# Design review: an antibody Fv against a DUF2190 domain-containing protein

This site on a bacterial DUF2190 domain-containing protein mixes small hydrophobic side chains with charged groups across several strands and loops. A binder has to cover the nonpolar surface while finding partners for the polar groups it shields from water. All structures and outcomes here are computed predictions, and none is measured.

Target sequence: MQPLNKNYVAEDATAQYLIAKAGTTNEKTLKSDAAAVNQLGVICQPGTVAIGDRTDITILGEAEVLCAGNIDAGKSFTSDGAGKAVAANAGERATGIVLEAGAATRIVRCLVIPHTA

Starting Fv: VH: EVQLVESGGALVQPGRSLRLSCAASGFTFSKYYMHWVRQAPGKGLEWVSGIETHGGPTGYADSVKGRFTISRDNAKNSLYLQVNSLRAEDTALYYCVKQSDTFTEEIVGLFYFDYWGQGTLVTVSS VL: DIVMTQFPLSLPVTPGEPASISCRSSQSLLSDLGQSLLDWYLQKPGQSPQLLIYLVSYRASGVPDRFSGSGSGTDFTLKISRVEAEDVGVYYCMQFLEPPTFGQGTRLEIK

The predicted pose of the binder on its target:
Amino acid sequence: MQPLNKNYVAEDATAQYLIAKAGTTNEKTLKSDAAAVNQLGVICQPGTVAIGDRTDITILGEAEVLCAGNIDAGKSFTSDGAGKAVAANAGERATGIVLEAGAATRIVRCLVIPHTA
Amino acid sequence: EVQLVESGGALVQPGRSLRLSCAASGFTFSKYYMHWVRQAPGKGLEWVSGIETHGGPTGYADSVKGRFTISRDNAKNSLYLQVNSLRAEDTALYYCVKQSDTFTEEIVGLFYFDYWGQGTLVTVSS
Amino acid sequence: DIVMTQFPLSLPVTPGEPASISCRSSQSLLSDLGQSLLDWYLQKPGQSPQLLIYLVSYRASGVPDRFSGSGSGTDFTLKISRVEAEDVGVYYCMQFLEPPTFGQGTRLEIK
Repeated sequence: MQPLNKNYVAEDATAQYLIAKAGTTNEKTLKSDAAAVNQLGVICQPGTVAIGDRTDITILGEAEVLCAGNIDAGKSFTSDGAGKAVAANAGERATGIVLEAGAATRIVRCLVIPHTA
Repeated sequence: EVQLVESGGALVQPGRSLRLSCAASGFTFSKYYMHWVRQAPGKGLEWVSGIETHGGPTGYADSVKGRFTISRDNAKNSLYLQVNSLRAEDTALYYCVKQSDTFTEEIVGLFYFDYWGQGTLVTVSS
Repeated sequence: DIVMTQFPLSLPVTPGEPASISCRSSQSLLSDLGQSLLDWYLQKPGQSPQLLIYLVSYRASGVPDRFSGSGSGTDFTLKISRVEAEDVGVYYCMQFLEPPTFGQGTRLEIK
């Protein structure tokens, strides 16, 4: 299944594998902060993204996300304060589910499927 | 200008506790991982603990697990280390350390310590 | 834990001559991004450590180009092409693939 990717204008600097949240308008995005209620998905644009540049974000489907800590395979993930994936606590906005075990510095396969954990 | 100023180090007896503090300025504290690194007199560097941006510990060195607790207060731009059940081998200069951003213009996945404080000395002696 | 081993531990150098410091890790430091998570720090006498090299070979801001890093996997080298008096201190390698660990340090001294 092909992921659903959408193109946004970055309002701050970000990079591939980081979690994005909604920006000030429908066409804009910001790097996510901790458990943001407006998480959109995961940056899939290769490399880094400067302020004002366009970037592709996976908003539904398979992606790869940079982890900041341990996340058991099959568990919901949310953003830390720097846009990296951490295990979601119950009631937190989650960007998706990791498909393999996550750990700090690891990039893991995930399913982007926004939900409340 | 990034500044990290540690405090709370003291001379204490074994089994006692201290709370170390680090006041941060010159950067957006809440966006960065923070760490404690220690250096025993005349010895090398030892990572002690780290904390992610919203207050979850990233881990502890085996030598301090169960005795030390890292925390932060983003409203006060402050990093803390509660050091309990102190032992002679905990005698060291304790550095507050800022981790880098995750990426630069050219590179994704950066992990290094870009700024270090002056340290606060903990001496554990009977 | 990943063990970092430095050699030599003491390095007396004549001013103007090159110096080389080796760092070996107990396992590969290669990340999922294809880069080794190995950094070098310098602690000058009486000072706090400062970043010198990150990601094996990238110089930190303000670091002279006489410093260079190389290596991959488990074996890494820091080179100083022409040692100056201000280079005196203890050099540490550090891995960041897992919870950070440092090498024992290499004390560089001028003869």

H: and L: mark the binder's heavy and light chains, each numbered sequentially. Residues without a prefix belong to the target.

## Round 1: H:D101R, H:F103Y and H:V108A

According to the model, combining H:D101R, H:F103Y and H:V108A likely diminishes binding sharply from the start. All three sit in CDR-H3, where H:D101 grazes K31, H:F103 lies against A13, T14, A15, L18 and T48, and H:V108 meets A15 and G47. The edits reverse a charge, add a hydroxyl and shrink a hydrophobic side chain. The variant has no reliable pose, and no single edit can be blamed.

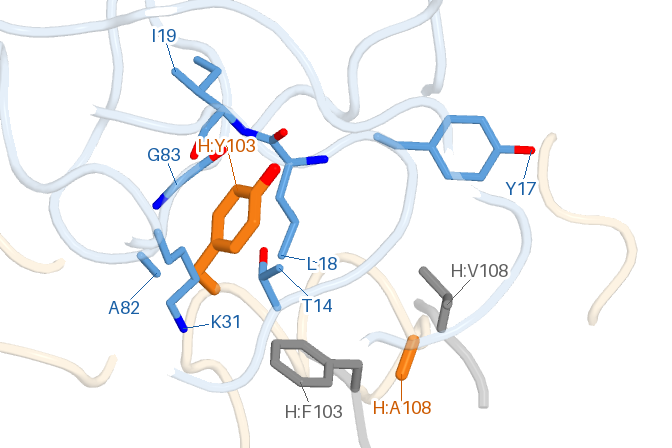
H:F103Y and H:V108A overlaid on the earlier pose near T14, L18 and K31, with old side chains gray, new ones orange and target residues blue. Only one of the repeated predictions is pictured each time, with dashes for its possible hydrogen bonds; the text counts only contacts that most of the models share.

## Round 2: L:D32W

L:D32W is predicted to be highly unfavorable for binding. In CDR-L1, the aspartate forms a salt bridge with R106, rests on I107 and hydrogen-bonds to its backbone. The variant cannot be placed with confidence, but a bulky, neutral indole is plausibly a poor substitute in this polar arrangement.

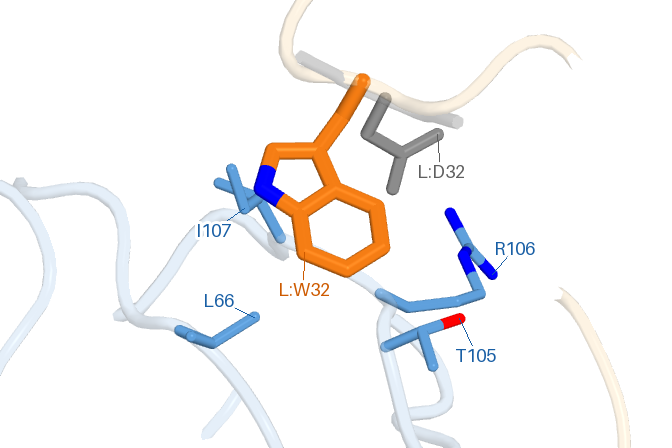
L:D32W overlaid on the earlier pose beside T105, R106 and I107.

## Round 3: H:H54N, L:L33R and L:F96M

With H:H54N, L:L33R and L:F96M present, the binder's hold is expected to loosen greatly. H:H54 in CDR-H2 contacts A34, D80 and V86, L:L33 in CDR-L1 covers Y17 and I107, and L:F96 in CDR-L3 brushes T105. Putting more polar groups against nonpolar surface may be costly, though the new geometry is uncertain and the effects are entangled.

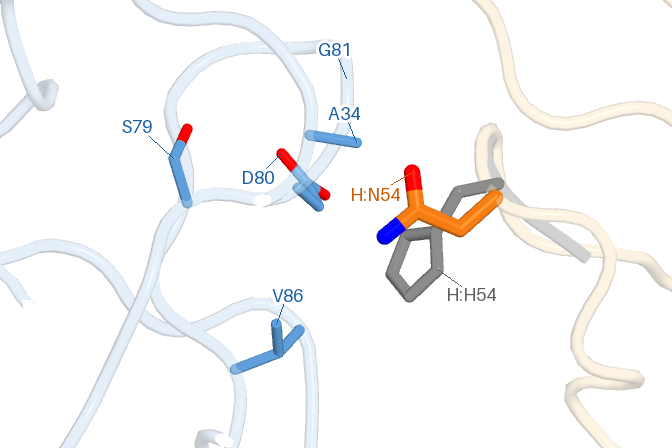
H:H54N near A34, D80 and V86.

## Round 4: H:Y33L, H:F103L and L:L33I

The binder with H:Y33L, H:F103L and L:L33I falls far short of the running best in predicted binding. H:Y33 in CDR-H1 sits against A68, D80 and K84, and makes a hydrogen bond to D80 that a leucine side chain cannot. The other edits remove the ring beside L18 and move a branch point beside Y17. No dependable pose emerges to show which change matters.

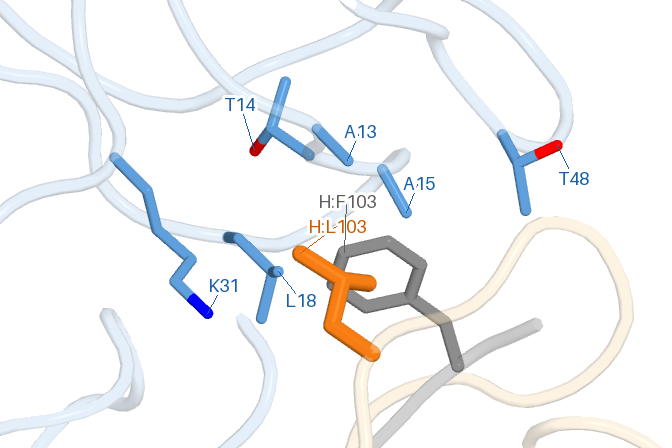
H:F103L beside A13, T14, A15 and L18.

## Round 5: H:I107S

H:I107S may render the binder less potent than the running best, with a plain drop in the prediction. This CDR-H3 isoleucine only skims T48, and the serine variant's placement is uncertain, so the contacts do not explain the loss. The starting design remains the running best.

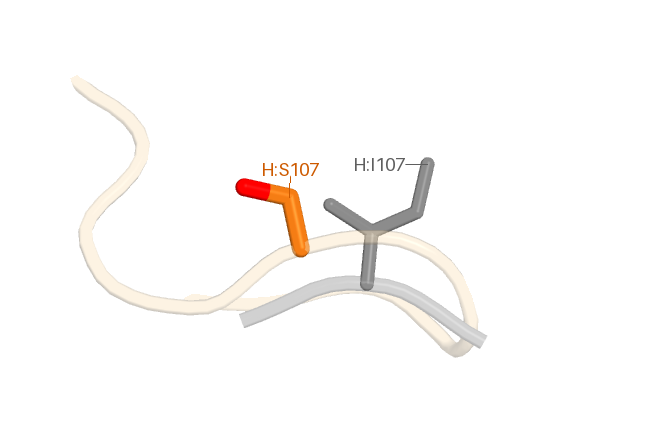
H:I107S, with no target residue close enough to draw.

## Round 6: H:Y33H

Bearing H:Y33H, the binder is predicted to bind far more strongly, and the edit is carried forward. Histidine keeps the contact with A68 and hydrogen-bonds to K84, whereas tyrosine bonds to D80. Nearby, H:E52 settles onto A68 and V86, while H:T53 loses its packing against G81 and gains a hydrogen bond to D80. A smaller ring that can still hydrogen-bond may let CDR-H2 seat more closely.

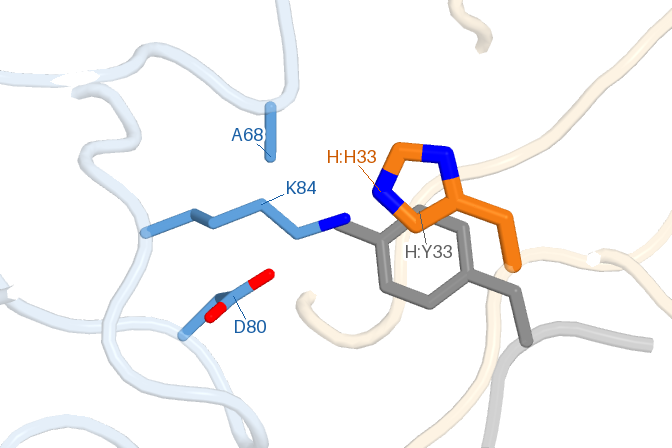
H:Y33H among A68, D80 and K84.

## Round 7: H:E52A

From what the model says, H:E52A likely diminishes binding greatly. Alanine cuts back the CDR-H2 side chain that now reaches A68 and V86. Losing that reach is a reasonable explanation, although there is no trustworthy pose to confirm it.

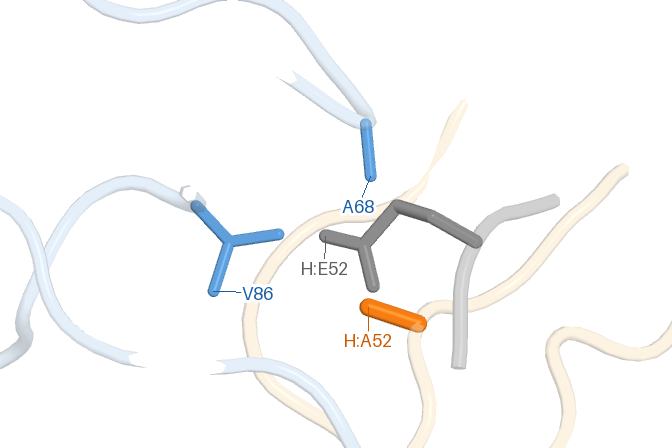
H:E52A near A68 and V86.

## Round 8: H:G56H

H:G56H is computed to be favorable for binding and joins H:Y33H in the running best. The CDR-H2 glycine has no consistent target contact, while histidine lies against A87 and hydrogen-bonds to N89, which probably helps by extending the interface.

Elsewhere, H:K31 gains a salt bridge with D33, and H:H33 packs against D80 and moves its hydrogen bond there from K84. H:T53 gives up its bond to D80, and H:E52 leaves A68.

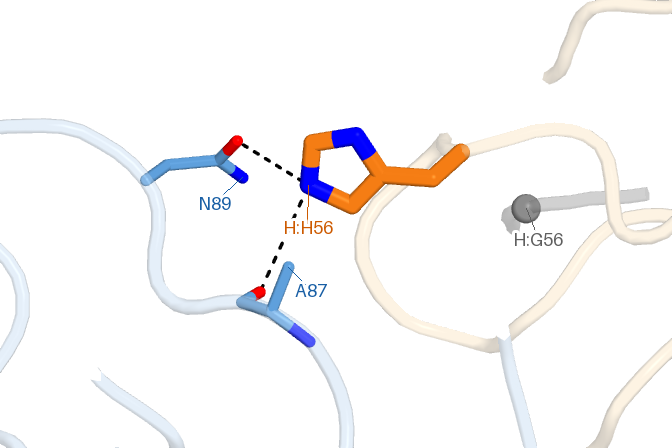
H:G56H beside A87 and N89.

## Round 9: H:H54R, H:D101Y and L:Q35E

Once H:H54R, H:D101Y and L:Q35E are present, the modelled hold on the target loosens severely. In the running best, H:H54 now contacts T78, V86 and E92, and its backbone hydrogen-bonds to N89. H:D101 rests on A82 and pairs with K84, despite the like charge of nearby D80, while L:Q35 in CDR-L1 has no lasting contact. Tyrosine cannot keep the K84 salt bridge, but without a settled pose the cause stays open.

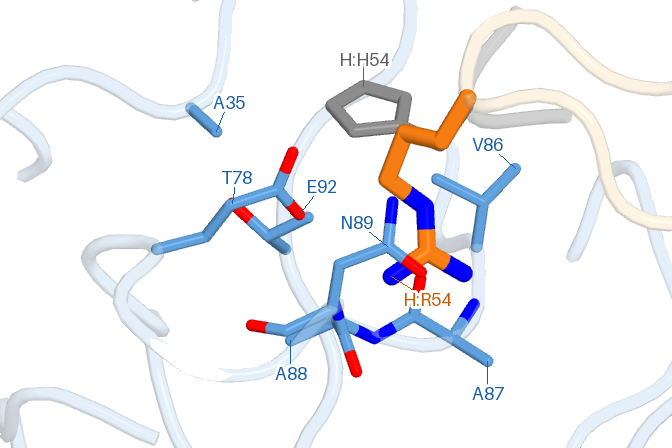
H:H54R overlaid on the earlier pose near T78, V86, N89 and E92.

## Round 10: H:H54R

The binder with H:H54R alone is predicted to underperform the running best by a wide margin. Arginine gains a salt bridge with E92 and a hydrogen bond to the backbone of A87, but loses T78 and the bond to N89. H:E52 also leaves V86, and packing is lost between H:H33 and D80 and between H:K31 and G81. Accommodating the long side chain seems to cost more than it returns, even with new contacts from H:H56 and H:G109.

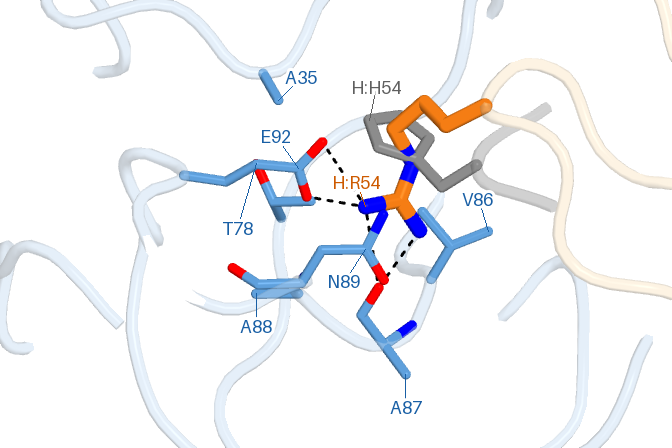
H:H54R among V86, A87, N89 and E92.

## Round 11: H:H54V

H:H54V may, by the model's estimate, leave the binder far less potent than the running best. Valine only grazes A34 and G81, abandoning the histidine's contacts. The pose shifts, bringing H:E52 near the like-charged D80 and breaking the links from H:K31 to D33 and from H:H33 to D80. A short, branched side chain appears unable to hold this loop in place.

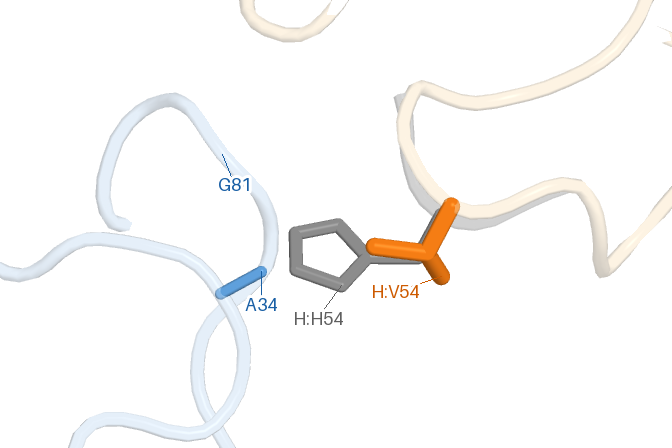
H:H54V near A34 and G81, with the old binder overlaid on the new pose.

## Round 12: H:V108S

Bearing H:V108S, the binder is expected to bind much less strongly. Valine sits against A15, whereas serine makes only glancing contact with A15, L18 and L66. H:K31 also loses G81. This nonpolar patch offers a hydroxyl little, which suggests that it needs hydrophobic bulk.

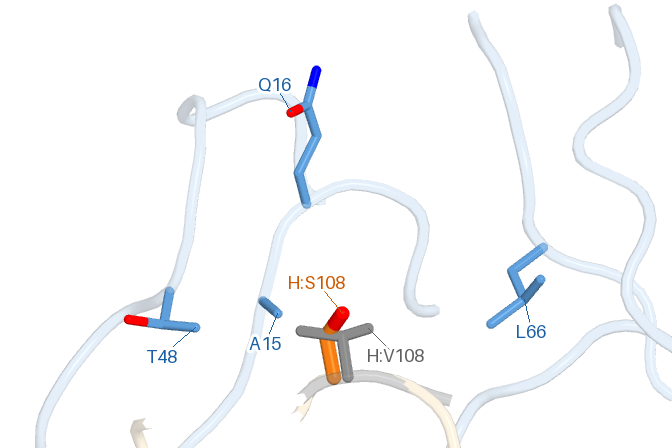
H:V108S near A15, Q16, T48 and L66.

## Round 13: L:L33R

The model indicates that L:L33R on its own likely diminishes binding steeply. Arginine still reaches Y17 and I107 but loses the leucine's current contact with L66. The neighboring L:D32 loses its salt bridge with R106, and some heavy-chain packing goes too. The added charge probably suits this hydrophobic surface poorly and may compete with R106 for the aspartate.

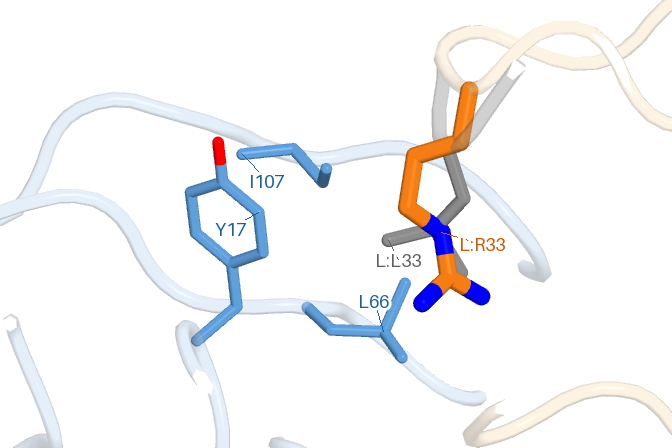
L:L33R beside Y17, L66 and I107.

## Round 14: H:E52D, H:H54R and H:F103D

Together, H:E52D, H:H54R and H:F103D are predicted to be favorable for binding, and all are kept. The shorter H:D52 retains V86. H:R54 pairs with E92 and covers A35, T78 and V86, this time preserving its backbone bond to N89. H:D103 exchanges the ring's packing for a salt bridge with the target's K31. H:F111 loses K84 and T105, and H:K31 loses G81.

Since H:H54R alone fares much worse, its effect depends on its companions. Aspartate at H:52 may make room for it, or the new K31 pairing may outweigh its cost. No variant separates these possibilities.

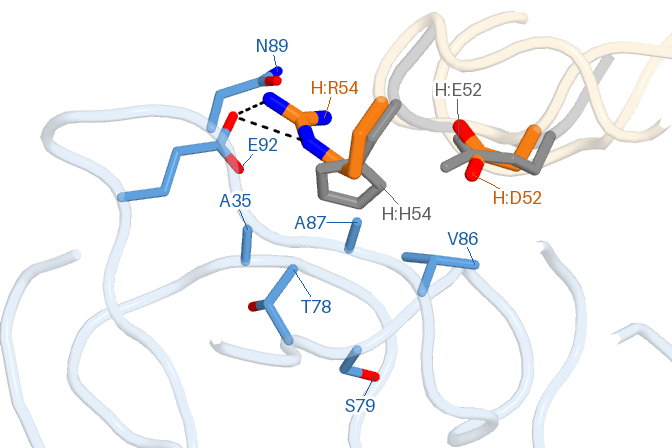
H:H54R and H:E52D near A35, T78, V86, N89 and E92.

## What this target wants

The best design overall comes from round 14 and is predicted to bind far better than the start. It carries H:Y33H, H:E52D, H:H54R, H:G56H and H:F103D.

Final Fv: VH: EVQLVESGGALVQPGRSLRLSCAASGFTFSKYHMHWVRQAPGKGLEWVSGIDTRGHPTGYADSVKGRFTISRDNAKNSLYLQVNSLRAEDTALYYCVKQSDTDTEEIVGLFYFDYWGQGTLVTVSS VL: DIVMTQFPLSLPVTPGEPASISCRSSQSLLSDLGQSLLDWYLQKPGQSPQLLIYLVSYRASGVPDRFSGSGSGTDFTLKISRVEAEDVGVYYCMQFLEPPTFGQGTRLEIK

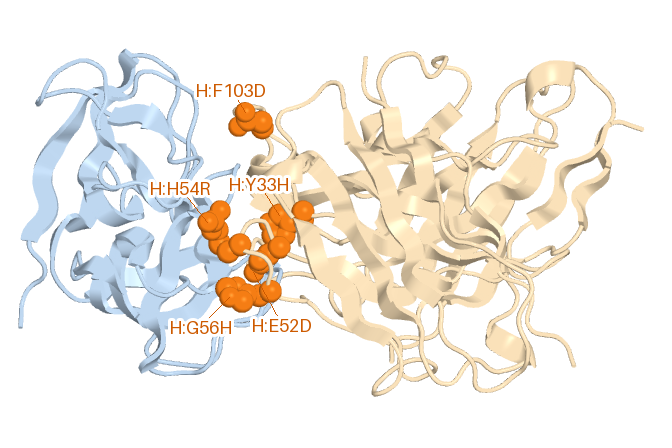
The whole final complex, with the target pale blue, the binder pale orange and side chains that differ from the start as orange spheres.

The predictions favor histidine at H:33, beside A68 and D80, and at H:56, beside A87 and N89, each supported by a single edit. They favor arginine at H:54, facing E92, only in the tested combination with aspartates at H:52 and H:103. Otherwise, histidine does better there than arginine or valine. H:K31 and H:D101 supply further charge pairing, with D33 and K84.

The predictions also favor keeping hydrophobic side chains at H:107, H:108 and L:33, and aspartate at L:32. They argue against trimming H:52 to alanine, placing serine at H:107 or H:108, and adding bulk at L:32 or positive charge at L:33. A new salt bridge here is best judged together with the packing and hydrogen bonds it displaces.